# Designing a minibinder against a CHAP domain

The target is a CHAP domain-containing protein from Actinomadura, and its sequence here may cover just one domain.

Target: GASAQDVINLARTQVGTHEDASGNSKFNNWYIDSALGQQNAHRIGAKSASVYKGQSWCDMFVSWLGQHTGTKGMGADAYTVSHAQWFKKTGRFGQTAKPGAVVFFAWNGGGIKGIDHVGIVVKDNHDGTINTIEGNTGNAVKTKVRDTSTVAGYGYPEYR

Starting 64-residue minibinder: MEIKPEVFKNLEELKKKYPDIKIIKSKKGSKSTRYLVTFEGKEYSLLANKSGMVIAPERIDDDD

Here is the predicted structure of the unmutated complex.
């Protein structure tokens, strides 16, 4: 299986990837064409995965990382609240930052129901901040230093 | 009765199917608007895209 470092390394290669003028990214296109994206379109009652075109793609990026590294237990979902609930339901959701964890942000609080953004943890700085790699941040894949006060929680893939 | 996962043309069509739904909060972003709603004592998170199409009402689990 994949390691947390495998996911982080792949994410670093994507830094600078930018969406087009319509807000669509290569991660949207991949998700639309993927079996996982097609399954999730049907789960939300859509007739096709084309509903994901031009949508917020931060979680498509996380899903892409999991698929392209072969990470078990990453899950796949374009919708961050659903993705966090999936981690919780499978017993893999918590409050401790770890390298490779999927971090879920609720900028305005409210726990899982308030989640509006997601990324991959690179490290805990142990000063109330974490380093992350995130999709759809300034319309691109970016590294960030994020205050942990806005974190709703972390999802824990099954890393080796 | 629960709100089932479904895509609606807009929020009005969702309200036709679930007329007692209450919008608790909304937050407009660059690509979508998120809504926190209640229906029959349960909470859901909705995502509406720029065209107003409502994608995937998701029930929010209790904290327990």

The site spans helices and loops, including target residues R43, I44, Y79, Q85 and K113. All structures and changes in binding here come from computation, not experiment.

Each step mutates the binder and compares it with the working design, the best yet found. Mutations carry forward only where stated.

## Step 1: K31S and S45V

Problem: K31 forms a salt bridge with target E19 and hydrogen bonds to G23 and N136; S45 hydrogen-bonds to target Y79. What do serine and valine do here?

Solution: Predicted affinity is much lower, and the binder cannot be placed reliably. Serine lacks lysine's reach and charge, and valine has no hydroxyl, so either loss could matter.

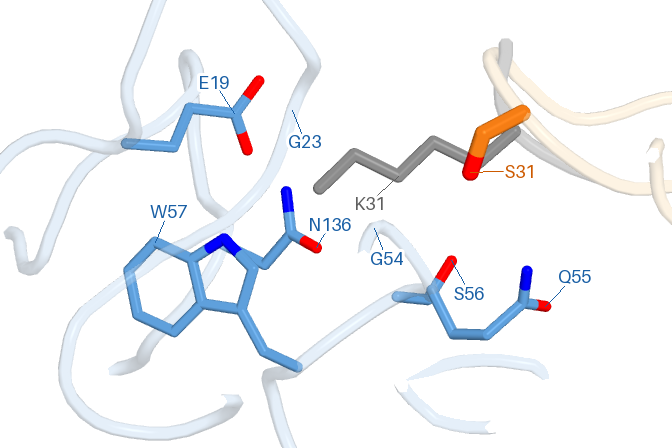
K31S overlaid on the earlier pose near target E19, G23 and N136, with old side chains gray, new ones orange and target residues blue. Dashes in these pictures mark polar contacts in a single prediction; the description keeps to bonds found in a majority of the models.

## Step 2: P5V and I60Y

Problem: P5 rests against target I44, and I60 against target K113. How do valine and tyrosine compare?

Solution: The variant scores far below the working design, with no dependable pose. Losing proline may loosen its loop, or tyrosine may be too bulky.

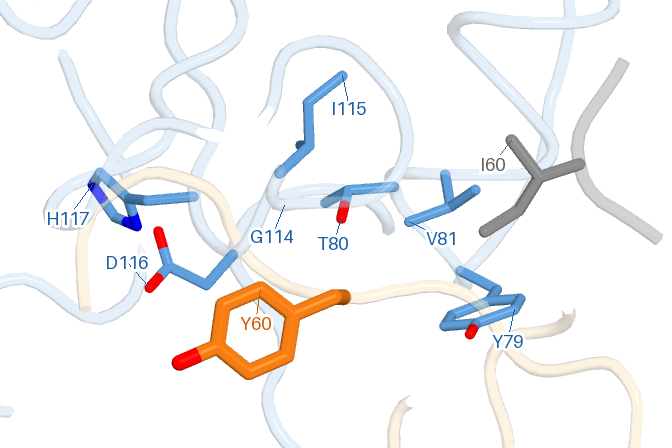
I60Y overlaid on the earlier pose, with target Y79, V81 and I115.

## Step 3: K27Y and A56G

Problem: K27 hydrogen-bonds to target N108 and pairs with D116; A56 grazes target I44. What follows from an aromatic ring and a glycine?

Solution: Predicted affinity is higher, and both mutations stay. Y27 lies against target G114, G56 still grazes I44, and binder R34 gains a hydrogen bond to the target's I115 backbone. Glycine's exposed backbone may suit a flat ring, though neither mutation is tested alone.

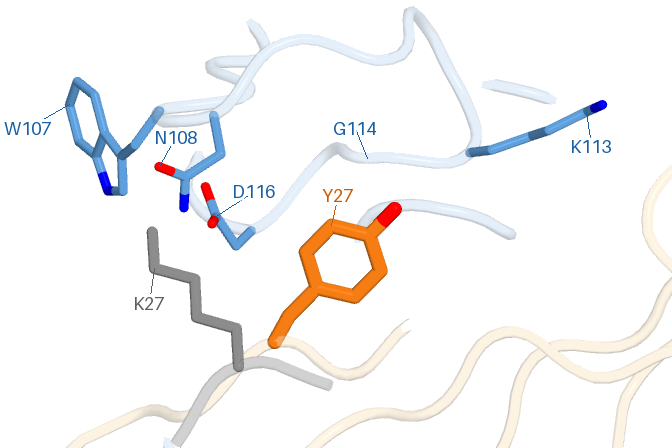
K27Y with target N108, G114 and D116.

## Step 4: N49T and D62W

Problem: N49 brushes target Q55, while D62 has no lasting partner. What changes with threonine and tryptophan?

Solution: The pair is predicted to stabilize the complex and joins the working design. W62 nestles among target A84, Q85, K88, F93 and I112, while T49 still only brushes Q55. Binder M53 also meets target V51. Covering the largely nonpolar patch with tryptophan is a plausible, though not isolated, cause.

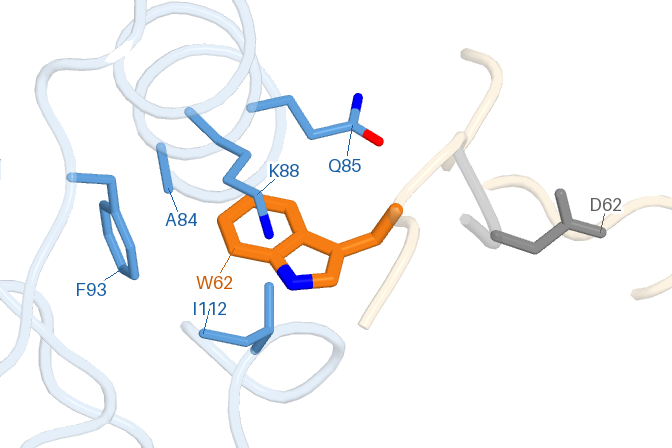
D62W with target A84, Q85, K88, F93 and I112.

## Step 5: D61Y and D63K

Problem: D61 and D63 hydrogen-bond through their backbones to target Q85 and K88, respectively. Do their side chains matter?

Solution: Predicted affinity is far lower. Both bonds survive, but binder W62 loses target F93, and binder R59 loses its bond to Q85. Added positive charge near target K88 and K89 may unsettle this loop.

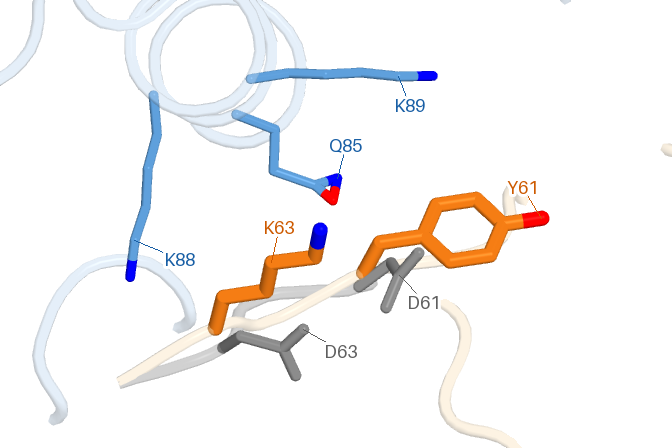
D61Y and D63K with target Q85, K88 and K89.

## Step 6: P5V and W62F

Problem: P5 touches target I44, and W62 covers the patch around target F93. How do valine and a smaller ring fare?

Solution: They score well below the working design, leaving the pose uncertain. Phenylalanine may cover too little, but P5V also appears in step 2 and could explain both drops.

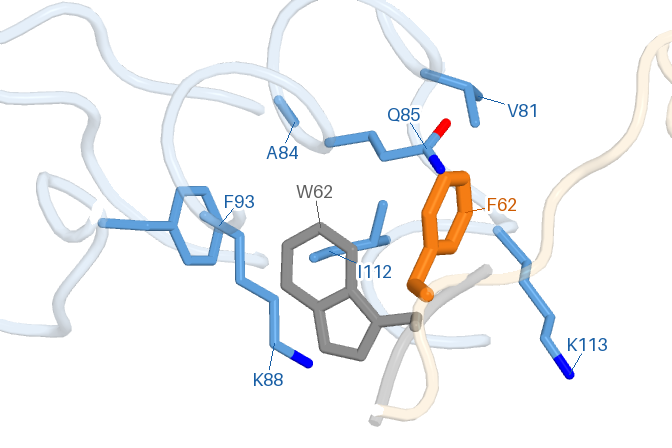
W62F with target A84, F93 and I112.

## Step 7: K25Q and R59Q

Problem: K25 skims target N108, and R59's backbone bonds to target Q85. What happens when both become glutamine?

Solution: The change is predicted to destabilize the complex greatly, and no reliable pose emerges. The old contacts do not explain this, since glutamine keeps the same backbone.

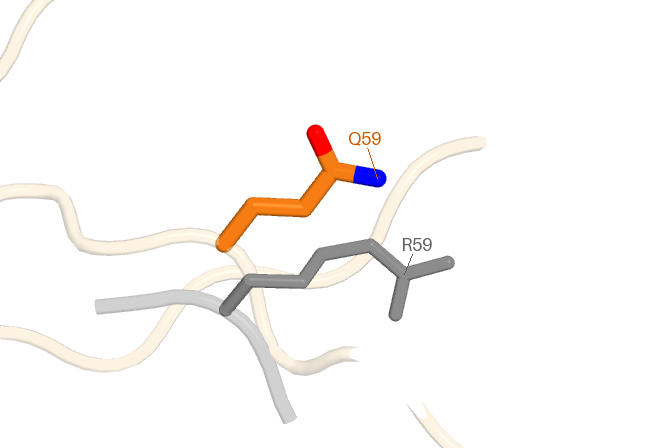
R59Q, with no target residue close enough to draw.

## Step 8: E58D and D61I

Problem: E58 pairs with target R43, hydrogen-bonds to S82 and touches I44; D61's backbone bonds to target Q85. What do aspartate and isoleucine bring?

Solution: Predicted affinity is much lower, and the binder's placement is unclear. Aspartate keeps the charge but may not reach its partners, while branched isoleucine may strain the loop.

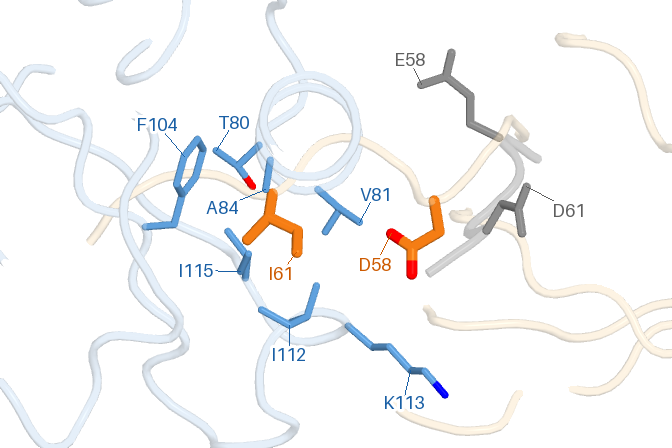
E58D and D61I overlaid on the earlier pose, with target V81, I112 and K113.

## Step 9: Y27E and K31Y

Problem: Y27 lies on target G114, and K31 links target E19, G23 and N136. What if the first turns acidic and the second aromatic?

Solution: This variant scores far below the working design, without a trustworthy pose. Tyrosine cannot make K31's salt bridge, and glutamate may repel target D116.

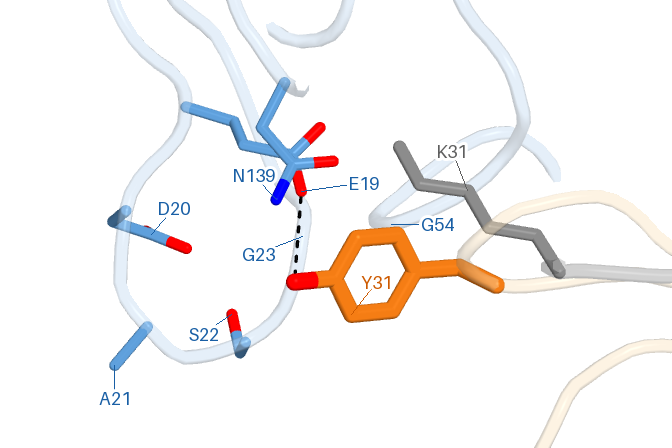
K31Y with target E19, D20 and G23.

## Step 10: R34N and W62E

Problem: R34 hydrogen-bonds to the target backbone at K113, G114 and I115; W62 sits against target F93 and I112. How do asparagine and glutamate perform?

Solution: Predicted affinity is lower. N34 keeps only the I115 bond, and E62 finds no stable partner. Binder D61 gains a salt bridge with target K89, apparently too little to offset the losses.

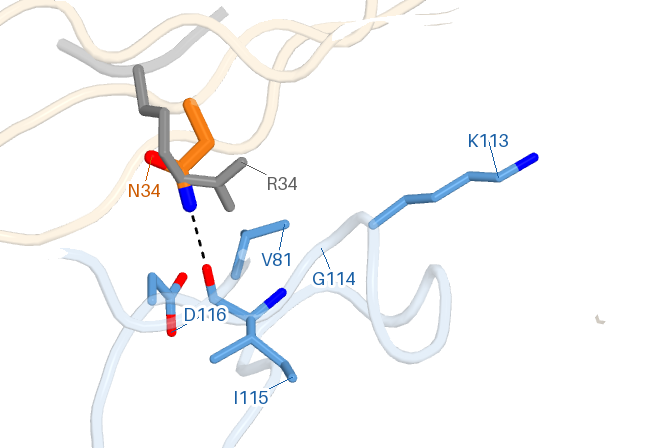
R34N with target K113, G114 and I115.

## Step 11: R34K and E58R

Problem: R34 holds the target backbone around G114, and E58 pairs with target R43. What comes of keeping one charge and reversing the other?

Solution: The mutations are predicted to destabilize the complex severely. K34 still bonds to target K113 and I115, but R58 puts positive charge beside R43, and binder R59 and D61 lose their bonds to target Q85. Repulsion may be displacing the loop.

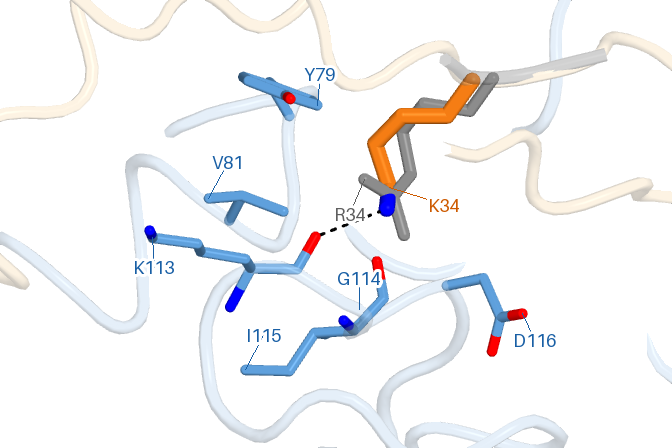
R34K with target Y79, V81, K113 and I115.

## Step 12: L36Q and E58W

Problem: L36 leans on target K113, while E58 engages target R43 and S82. What is the effect of glutamine and tryptophan?

Solution: Predicted affinity is far lower. Q36 hardly reaches K113. W58 contacts target I44 and Y79 but makes neither the salt bridge nor the hydrogen bond, and binder E6 loses its backbone bond to I44. Nonpolar contact seems a poor substitute for glutamate's polar ones.

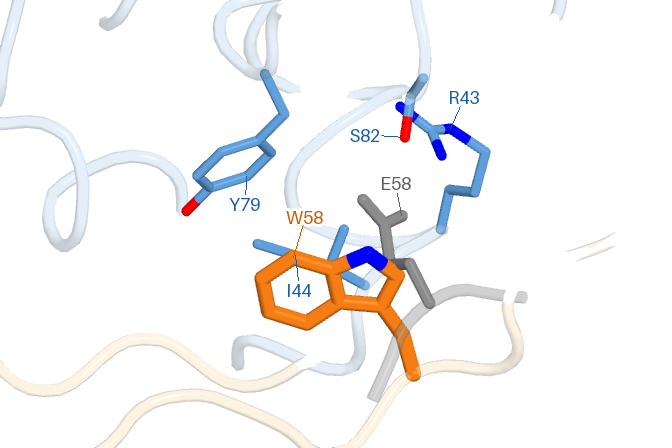
E58W with target R43, I44, Y79 and S82.

## Step 13: D63W and D64W

Problem: D63's backbone bonds to target K88, and D64 forms a salt bridge with it. How does a tryptophan-rich tail compare?

Solution: It scores far below the working design. W63 reaches target Q85 and I112, but W64 only grazes K88, and binder W62 loses contact with that lysine. An acidic tail probably suits this basic surface better.

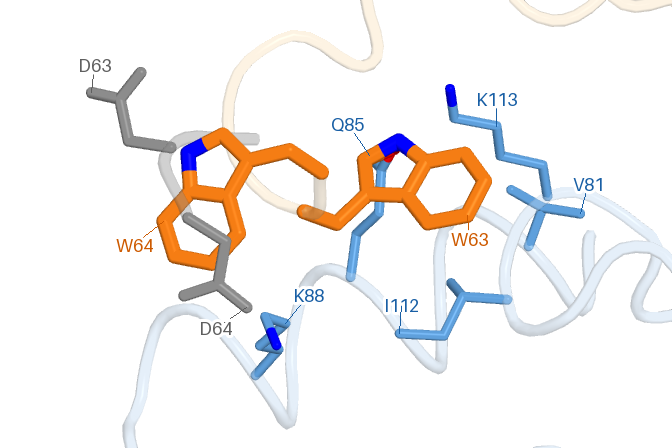
D63W and D64W with target Q85, K88 and I112, the old binder overlaid on the new pose.

## Step 14: R34L and L47A

Problem: R34 bonds to the target backbone from K113 to I115, and L47 rests on target Y79. What do leucine and alanine change?

Solution: Predicted affinity is about the same, so the working design stands. L34 touches target G114 without hydrogen bonds, and A47 scarcely meets Y79. Binder Y27 gains contact with target N108 and G110, which may compensate. R34's bonds therefore look dispensable.

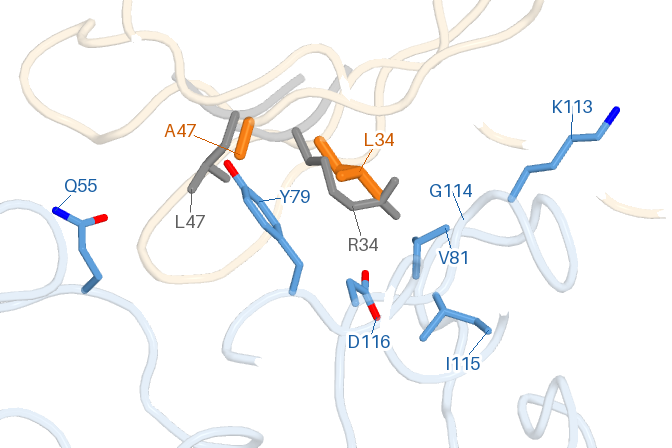
R34L and L47A with target Y79, K113, G114 and I115.

## Step 15: Y27S and W62D

Problem: Y27 contacts target G114, and W62 the patch around target F93. What happens with small polar residues at both?

Solution: The variant scores below the working design. S27 hydrogen-bonds to target D116, but D62 holds on to nothing. As in step 10, uncovering the nonpolar patch is a likely cost.

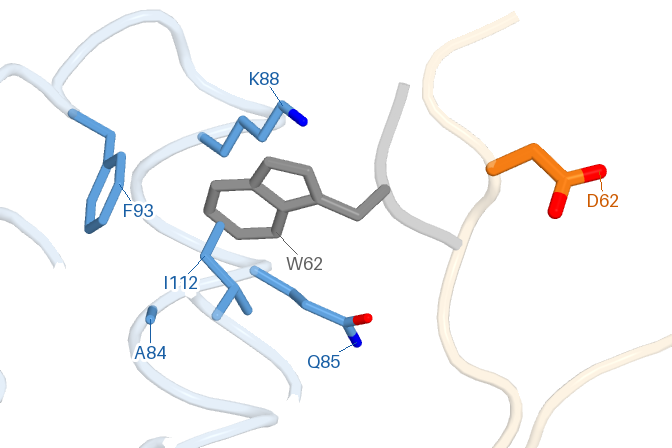
W62D with target A84, F93 and I112.

## Step 16: M53L and D61H

Problem: M53 touches target V51, and D61's backbone bonds to target Q85. How do leucine and histidine fare?

Solution: Predicted affinity is much lower, with no settled pose. Every replacement of D61 accompanies a large drop, hinting that aspartate's charge or shape supports the loop, though it never changes alone.

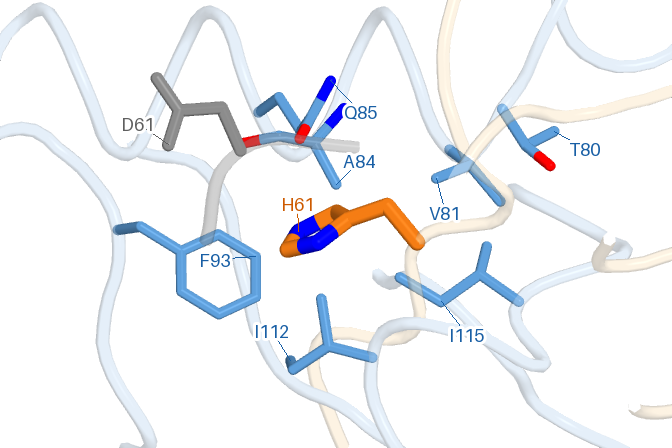
D61H overlaid on the earlier pose, with target V81, Q85 and I112.

## Step 17: L46T and M53Q

Problem: L46 makes no consistent target contact, and M53 touches target V51. What results from making both polar?

Solution: The variant scores above the working design, and both mutations stay. Neither T46 nor Q53 holds a target contact, so the contacts do not explain the gain.

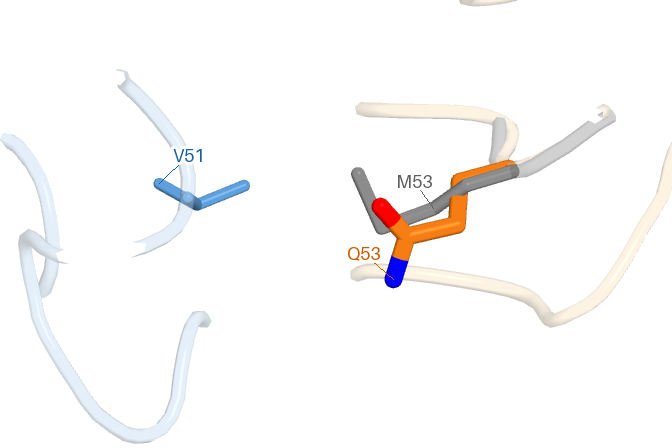
M53Q with target V51.

## The final design

The best design carries K27Y, L46T, N49T, M53Q, A56G and D62W. Its predicted affinity is far higher than the starting design's, and its interface is modelled with confidence.

Final sequence: MEIKPEVFKNLEELKKKYPDIKIIKSYKGSKSTRYLVTFEGKEYSTLATKSGQVIGPERIDWDD

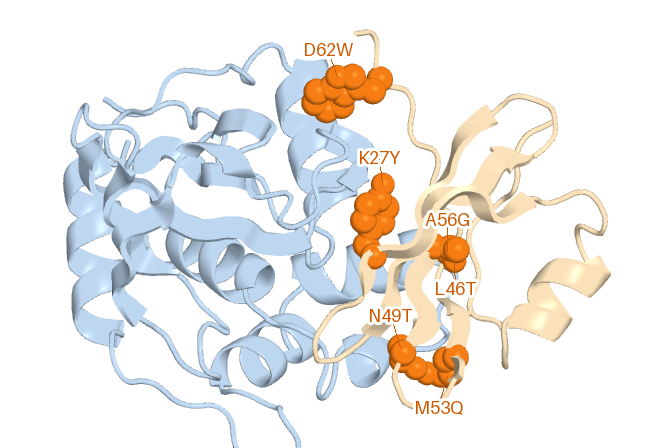
The final complex, with the target pale blue, the binder pale orange and side chains that differ from the start as orange spheres.

## What this target wants

Because mutations come in pairs, single-position preferences are inferences. The predictions favor tryptophan at binder position 62, over target A84, F93 and I112, and tyrosine at 27, against target K113 and G114. They favor a long, positive lysine at 31 for target E19, and glutamate at 58 for target R43 and S82.

Binder P5, L36 and I60 supply nonpolar contact with target I44 and K113, while aspartates at 61, 63 and 64 suit the region around target Q85 and K88. Binder position 34 tolerates leucine alongside L47A, and polar residues are favored at 46 and 53 together.

The predictions argue against shortening, reversing or removing the acid at binder position 58, placing acids at 62, replacing P5 with valine, and making the acidic tail basic or bulky.